The surface this antibody Fv covers on antibiotic biosynthesis monooxygenase, from Halobacteria, is a largely hydrophobic hollow, floored by strands and rimmed by helices and loops rich in charged residues.

Target: MIIVSNHVRIPESHAETFVQRLKTSHGIEDQPGFVELRVLRPIDADGYITMTTWESQEDYEAWKEGAAFERAHADRSAEETFAAPNEVEIHEVVVERSSD

Starting Fv: VH: QVQLVQSGAEVKKPGSSVKVSCKASGGTFDNTAVGWVRQAPGQGLEWVGSVDPDFDTTNYARKFQGRVTITADKSSNIAYMELTSLRFEDTAVYYCARREVGLGGIPPPVRDDESIVWGQGTTVTVSS VL: QSALTQPPSASGSPGQSVTISCTGTYNDPRSLALISWYQQHAGKVPKLMIFEVNKRASGVPDRFSGSKSGNTASLTVSGLQAEDEADYYCSSYDSSLGRTVFGGGTKLTVL

The two are predicted to dock like this:
């Protein structure tokens, strides 16, 4: 199980629109191996995170190389929408504990 | 179903401006890019530019930079393309096209033909 | 400017197969995953035939197929029919320009 964190530097003037768009955007739920999506608002951090959880790295890589990933990024000007380039980090979940 | 209806044909003189509208019905411009493509008589398809209506961000083909302005009004579901300093070679059919797009690495819903929808086209004729 | 290169024309007899190529001068291989093919009859709006390299749009016969190898996408029309005579355009996202691009078009003639 892996977590992919996409670090997004969205200007404050675009933040409400960014959150609303992600609430209404769909399609990733249908991808093989997709587990969940969380969009994180900064409290003590430099920016937002779109965080996806996948059953395996192979599932994430297959999605990333597929047309769905490319469609998500087509026809965009990152310089006009974001304050800085997006940064992606990938982590494996090696310990999971939760309250009951 | 989303449909795009464009404004009517226009005849313009060189040096003037034209503003073509593109209204969406049966859907919205949320999570979309609205592109403009033109086709001169007997020529191929040429991308003019696009706008993301959620953010009002634009991307223009270099050939049109400085002469084109593409906008969208989400409240009315109308996108516009304005082309200034018209020349004879700007005579073409101008199409708007709506494509669903993602954000922050999250794709839009995958659908067959509904991933891109074209307007019927607007003929702009530049003549003296 | 990076562009998509198509042959200006192609031809075949009824019942034959014809392949139309679409070659990028430079592209990220992932950008080619959005190759689409449009058919345009004279005086008509373009019609989406193939999207995402090899997926048929609704109502498109299975004799239209798409493929990709390296920096070249291909549209194959098998069982050629008279109504297939049209202009065909490939389209993709050009990551070097940050924009959508079209090929120059291929006029398909049915002999």
């Amino acid at each position: 199980m892996i977590i992919v964190s996409n670090h997004v530097r969205i200007p404050e003037s675009h933040a409400e629109t960014f959150v609303q768009r992600l609430k209404t955007s769909h399609g990733i739920e249908d991808q093989p191996g997709f587990v969940e999506l969380r969009v994180l608002r900064p409290i003590d951090a430099d920016g937002y995170i779109t965080m996806t959880t996948w059953e395996s790295q192979e599932d994430y890589e297959a999605w990333k190389e597929g047309a769905a990933f490319e469609r998500a990024h087509a026809d965009r000007s990152a310089e006009e929408t974001f304050a800085a380039p997006n940064e992606v980090e990938i982590h494996e979940v090696v310990v999971e504990r939760s309250s009951d | 179903q989303v449909q795009l209806v464009q404004s009517g044909a226009e005849v313009k003189k060189p040096g003037s401006s034209v503003k073509v509208s593109c209204k969406a019905s049966g859907g919205t411009f949320d999570n979309t890019a609205v592109g403009w493509v033109r086709q001169a008589p007997g020529q191929g398809l040429e991308w003019v530019g696009s706008v993301d209506p959620d953010f009002d961000t634009t991307n223009y083909a270099r050939k049109f930079q400085g002469r084109v302005t593409i906008t969208a009004d989400k409240s009315s579901n109308i996108a516009y393309m304005e082309l200034t300093s018209l020349r004879f070679e700007d005579t073409a059919v101008y199409y708007c096209a709506r494509r669903e797009v993602g954000l922050g690495g999250i794709p839009p819903p995958v659908r067959d033909d509904e991933s891109i929808v074209w307007g019927q086209g607007t003929t702009v004729t530049v003549s003296s | 400017q990076s562009a998509l290169t198509q042959p200006p024309s192609a031809s075949g007899s009824p019942g034959q197969s014809v392949t139309i190529s679409c070659t990028g001068t430079y592209n990220d291989p992932r950008s080619l995953a959005l190759i689409s093919w449009y058919q345009q009859h004279a005086g008509k709006v373009p019609k989406l035939m193939i999207f995402e390299v090899n997926k048929r749009a609704s109502g498109v016969p299975d004799r239209f197929s798409g493929s990709k190898s390296g920096n070249t996408a291909s549209l194959t029309v098998s069982g050629l029919q008279a109504e297939d005579e049209a202009d065909y355009y490939c389209s993709s996202y050009d990551s070097s320009l940050g924009r959508t691009v079209f090929g120059g078009g291929t006029k398909l003639t049915v002999l």

Every structure here is a prediction, and every outcome is inferred from those predictions without any measurement. Binder residues carry H: or L: for the heavy or light chain, target residues have no prefix, and numbering runs sequentially along each chain. The starting design is the first running best.

Round 1 tries H:F55L + L:R30L. H:F55, in CDR-H2, lies against H14, T17, F18, R21 and T81, while L:R30, in CDR-L1, touches E70. The variant ranks far lower and has no reliable pose. Leucine may be too small to replace the ring, though either mutation could be responsible.

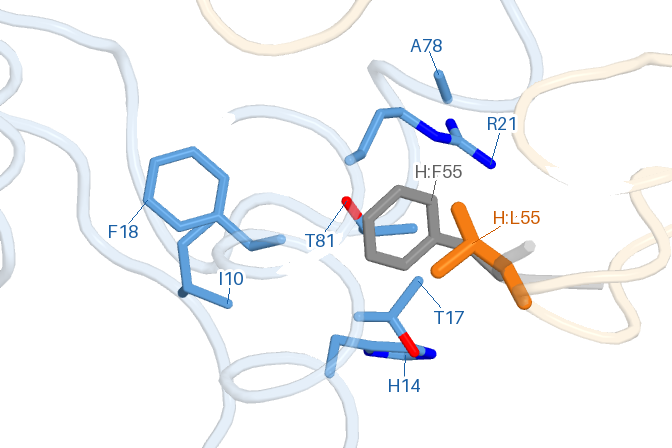
H:F55L near H14, F18 and R21, with the old side chain gray, the new one orange and target residues blue. Here and below, any dashes link polar atoms that lie close in one sampled model; the text goes by what most predictions agree on, which may be fewer bonds.

Round 2 makes L:L34K + L:Y93N, where the leucine rests on E70 and R71 and the tyrosine on A74 and D75. The pair is expected to hurt, and its placement is uncertain. Lysine may be repelled by R71, and asparagine offers less packing surface.

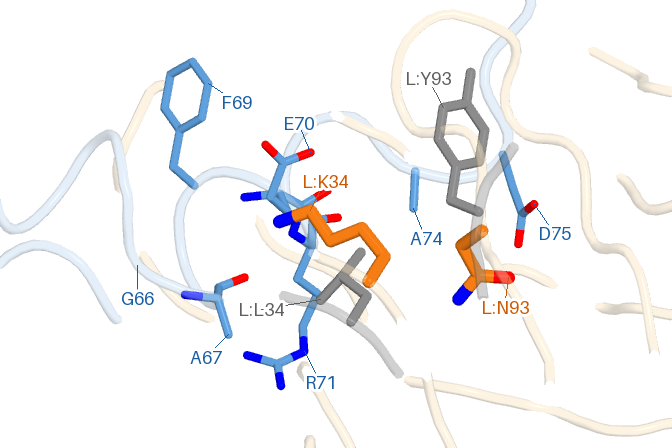
L:L34K + L:Y93N on the earlier pose, beside E70, R71, A74 and D75.

In round 3, H:G102T alters a CDR-H3 glycine whose backbone hydrogen-bonds to R21 and R76. It ranks lower, with no dependable pose. A branched side chain probably crowds this spot or restricts a turn that glycine makes easily.

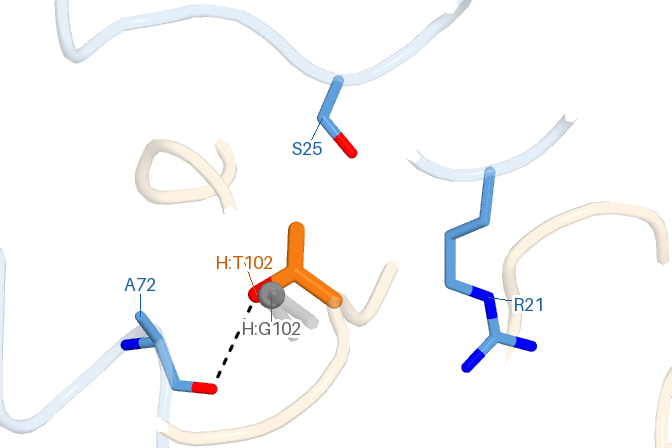
H:G102T near R21, S25 and A72.

Round 4 brings H:P108Y + H:V110M. The proline leans on R71, and the valine grazes A68 and R71. Together they are expected to hurt. The new contacts are unclear, but added bulk or lost proline stiffness could disturb CDR-H3.

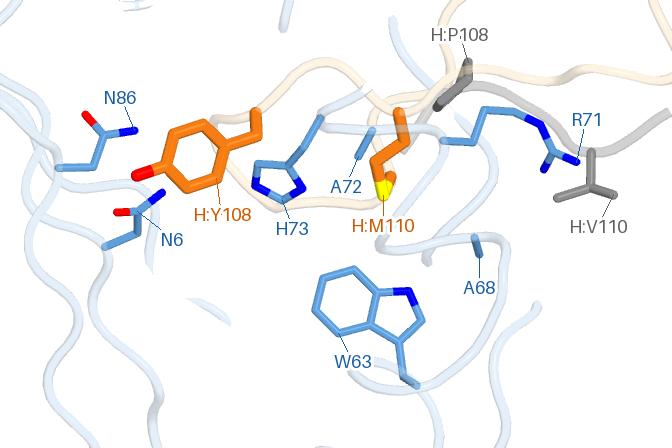
H:P108Y + H:V110M on the earlier pose, near W63, A68 and R71.

Round 5 combines H:F55L + H:R99Y, replacing the ring beside F18 and R21 and an arginine salt-bridged to D75. This design ranks far lower and cannot be placed with confidence. Tyrosine cannot keep the charge pair, and a second large drop involving H:F55L suggests that the ring matters.

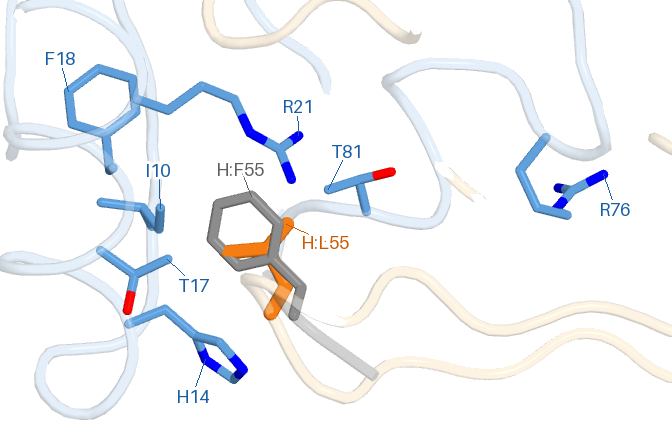
H:F55L beside T17, F18, R21 and T81.

Round 6 tests H:A33S, at a CDR-H1 alanine that just brushes D75. The ranking is about unchanged, and the mutation is left behind. Serine also only brushes D75, so its hydroxyl apparently adds little.

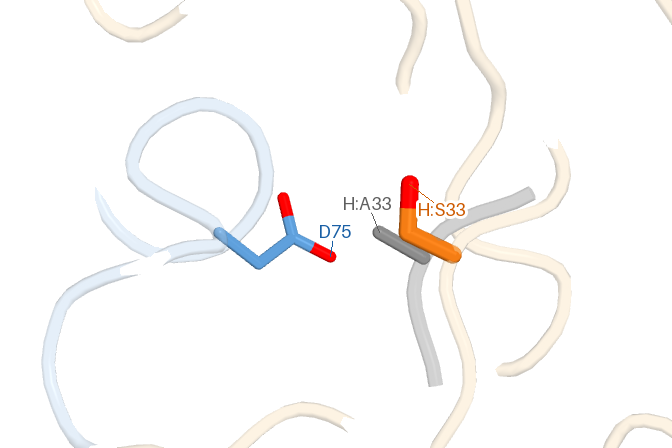
H:A33S next to D75.

Round 7 introduces H:P107L + L:R30T. The proline contacts I28, W63 and A68 and hydrogen-bonds through its backbone to S25; the arginine touches E70. The variant ranks about level and is not kept. In a shifted pose, leucine meets L22 and I28, while threonine finds no steady partner. H:G104 loses its hydrogen bonds, perhaps offset by new loop packing on L22, F82 and W63.

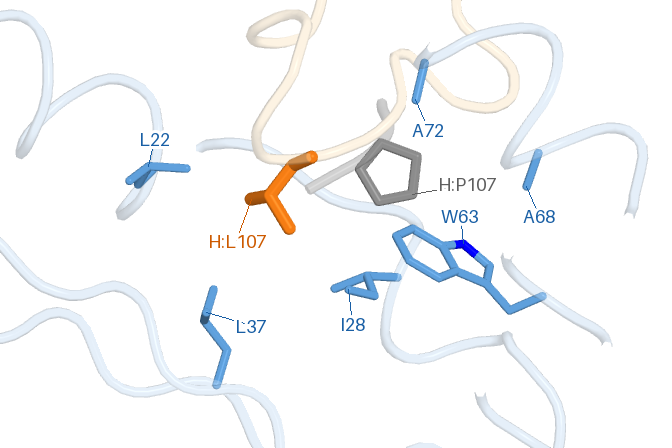
H:P107L among L22, I28, W63 and A68.

In round 8, L:S31F enlarges a serine that scarcely reaches E70. It is expected to make little difference, so the running best stands. The ring makes no lasting contact, suggesting that this position lies outside the working interface.

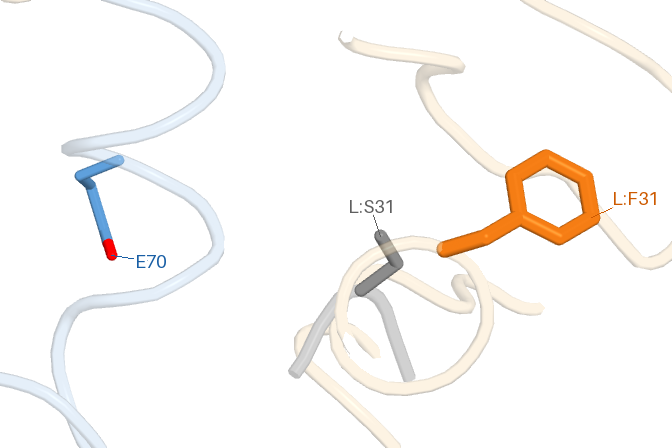
L:S31F near E70.

Round 9 pairs H:D54E + H:L103F. The aspartate forms a salt bridge with R21, and the leucine nestles against F18, R21 and F82. The result ranks lower, with an uncertain pose. Both mutations preserve chemical character but add size, so at least one site may be a close fit.

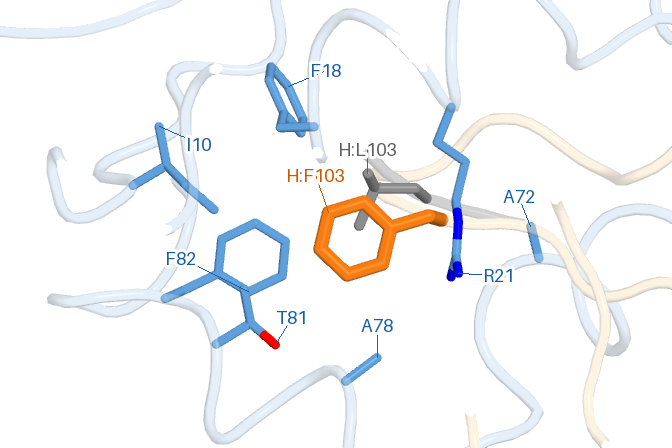
H:L103F among F18, R21 and F82.

Round 10 applies H:E100L + L:L34K to a glutamate that skims R71 and a leucine lying on E70 and R71. This is expected to hurt greatly, and no trustworthy pose emerges. Removing a negative charge and adding a positive one near R71 plausibly creates repulsion.

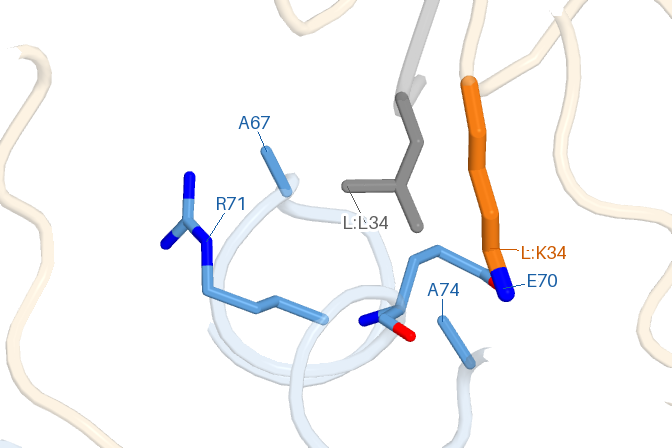
L:L34K on the earlier pose, beside A67, E70 and R71.

Round 11 makes H:G104L + L:Y93I. The glycine backbone hydrogen-bonds to N6 and T50, and the tyrosine covers A74 and D75. The variant ranks higher and becomes the running best. H:L104 trades those bonds for packing against V8, F18, T50 and F82. L:I93 keeps only A74, while H:W47 and H:S50 take up D75 and CDR-H3 gives up some packing elsewhere. Filling the hydrophobic floor is a likely benefit, although neither mutation is tested alone.

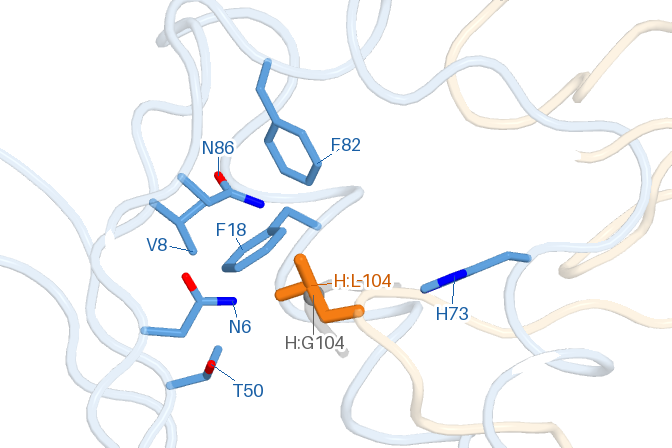
H:G104L among V8, F18, T50 and F82.

Round 12 returns to H:A33S, with the alanine now lightly touching A74 and D75. The ranking hardly moves, and alanine stays. Serine makes the same faint contacts, apparently without a useful hydrogen bond.

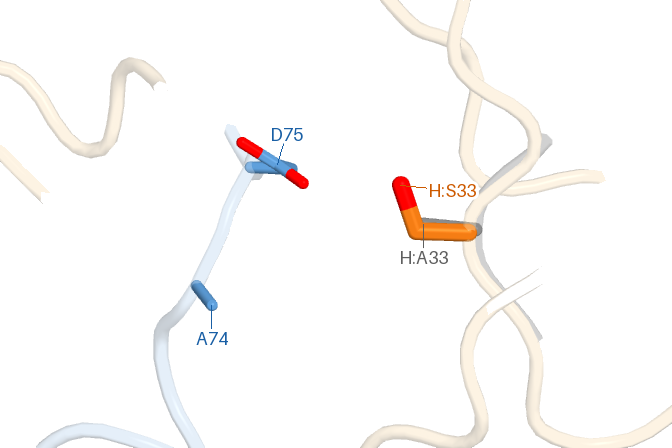
H:A33S beside A74 and D75.

Round 13 tries H:L104G + H:P108F, changing the leucine on the hollow's floor and a proline whose backbone now bonds to R71. It ranks far lower. The pose shifts, with glycine only grazing H73, R76, F82 and N86 and phenylalanine settling on L22, S25 and I28. The ring's new packing seemingly cannot repay the lost leucine and rearranged loop.

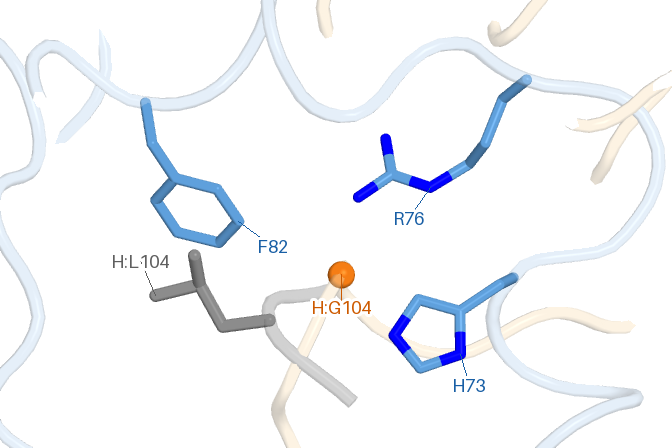
H:L104G near H73, R76 and F82, with the old binder laid onto the new pose.

In round 14, H:F55Q + L:I93F replaces the ring spanning H14, T17, F18, R21 and T81, and the isoleucine on A74. The pair is expected to hurt badly, leaving no reliable pose. Polar glutamine is probably a poor substitute for the ring, though the light-chain mutation may contribute.

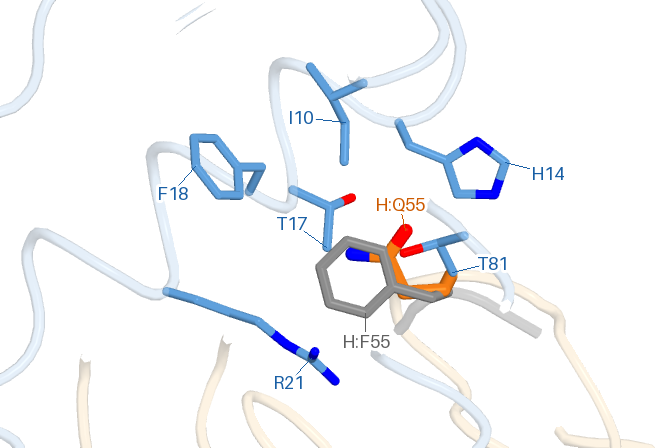
H:F55Q near H14, T17, F18 and R21.

Round 15 tests L:I35L, at a CDR-L1 residue with no steady target contact. It ranks higher and is carried forward as the running best. Leucine has no steady contact either, but H:A33 now presses on D75, H:S50 bonds to the side chain of D75 instead of its backbone, H:W47 lets go of it, and H:F55 reaches A78. Direct contacts do not explain the gain; altered packing within the Fv might.

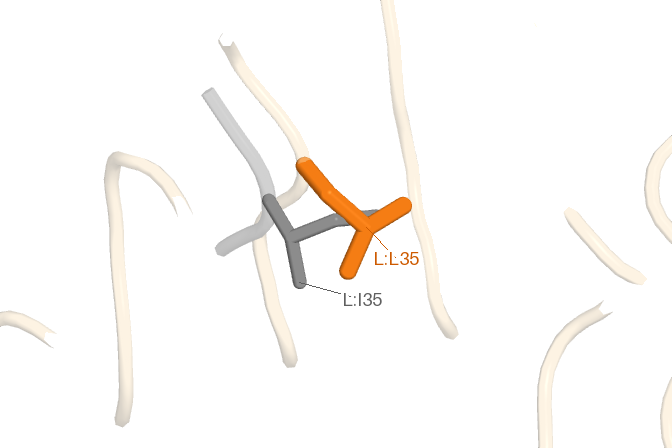
L:I35L, with no target residue close enough to draw.

Round 16 combines H:A33S + H:P109S. The alanine sits against D75, and the proline skims T24 and H26. This pair is expected to help and gives a new running best. H:S33 hydrogen-bonds to D75, H:S109 brushes G27 and R71, and H:P108 gains a backbone bond with H26 while losing its packing on R71. D75 may now be within the hydroxyl's reach, or the loop may settle better without proline; the effects cannot be separated.

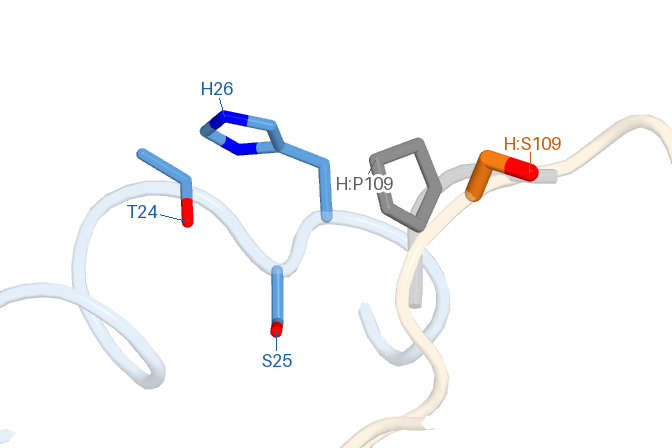
H:P109S near T24, S25 and H26.

Round 17 makes H:G105R + H:P107W. The glycine backbone bonds to W63 and H73, while the proline shares a backbone bond with G27 and rests on it, A68, R71 and A72. The design ranks far lower and has no dependable pose. Such large side chains probably overfill the hollow.

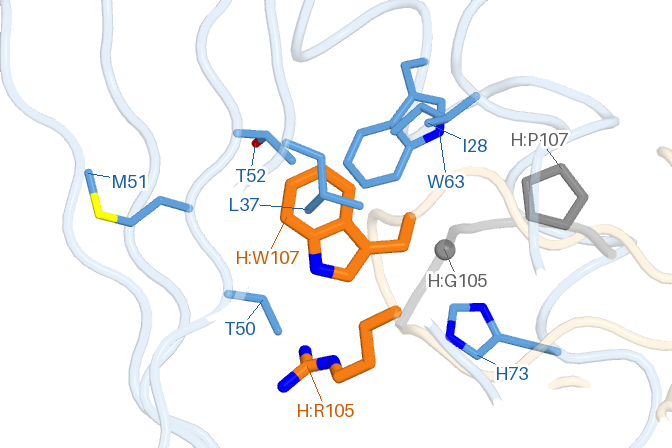
H:G105R + H:P107W on the earlier pose, near I28, L37, W63 and H73.

The overall best is the round 16 design, which carries H:A33S + H:G104L + H:P109S + L:I35L + L:Y93I. It ranks far higher than the start, and its interface is confidently predicted.

Final Fv: VH: QVQLVQSGAEVKKPGSSVKVSCKASGGTFDNTSVGWVRQAPGQGLEWVGSVDPDFDTTNYARKFQGRVTITADKSSNIAYMELTSLRFEDTAVYYCARREVGLLGIPPSVRDDESIVWGQGTTVTVSS VL: QSALTQPPSASGSPGQSVTISCTGTYNDPRSLALLSWYQQHAGKVPKLMIFEVNKRASGVPDRFSGSKSGNTASLTVSGLQAEDEADYYCSSIDSSLGRTVFGGGTKLTVL

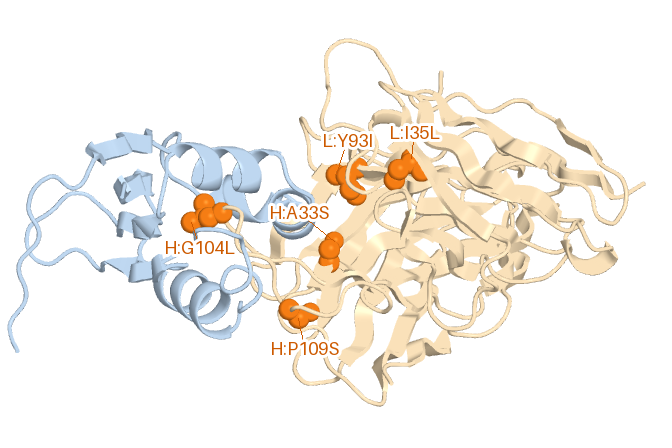
The final complex, with the target pale blue, the binder pale orange and side chains that differ from the start as orange spheres.

Against this target, the predictions favor a CDR-H3 that fills the hollow with aliphatic side chains: H:L103 on F18 and R21, H:L104 on V8, F18, T50 and F82, and H:I106 on I28 and L37. Glycines at H:102 and H:105 and proline at H:108 supply backbone hydrogen bonds. On the rim, they favor an aromatic ring at H:55, aspartates at H:52 and H:54 facing R21, small hydroxyl groups at H:33 and H:50 facing D75, and L:E52 and the nonpolar L:L34 beside R71.

They argue against threonine at H:102 and, less certainly because the mutations come in pairs, against losing H:F55 or H:L104, adding positive charge near R71, or putting bulky residues at H:103, H:105 and H:108.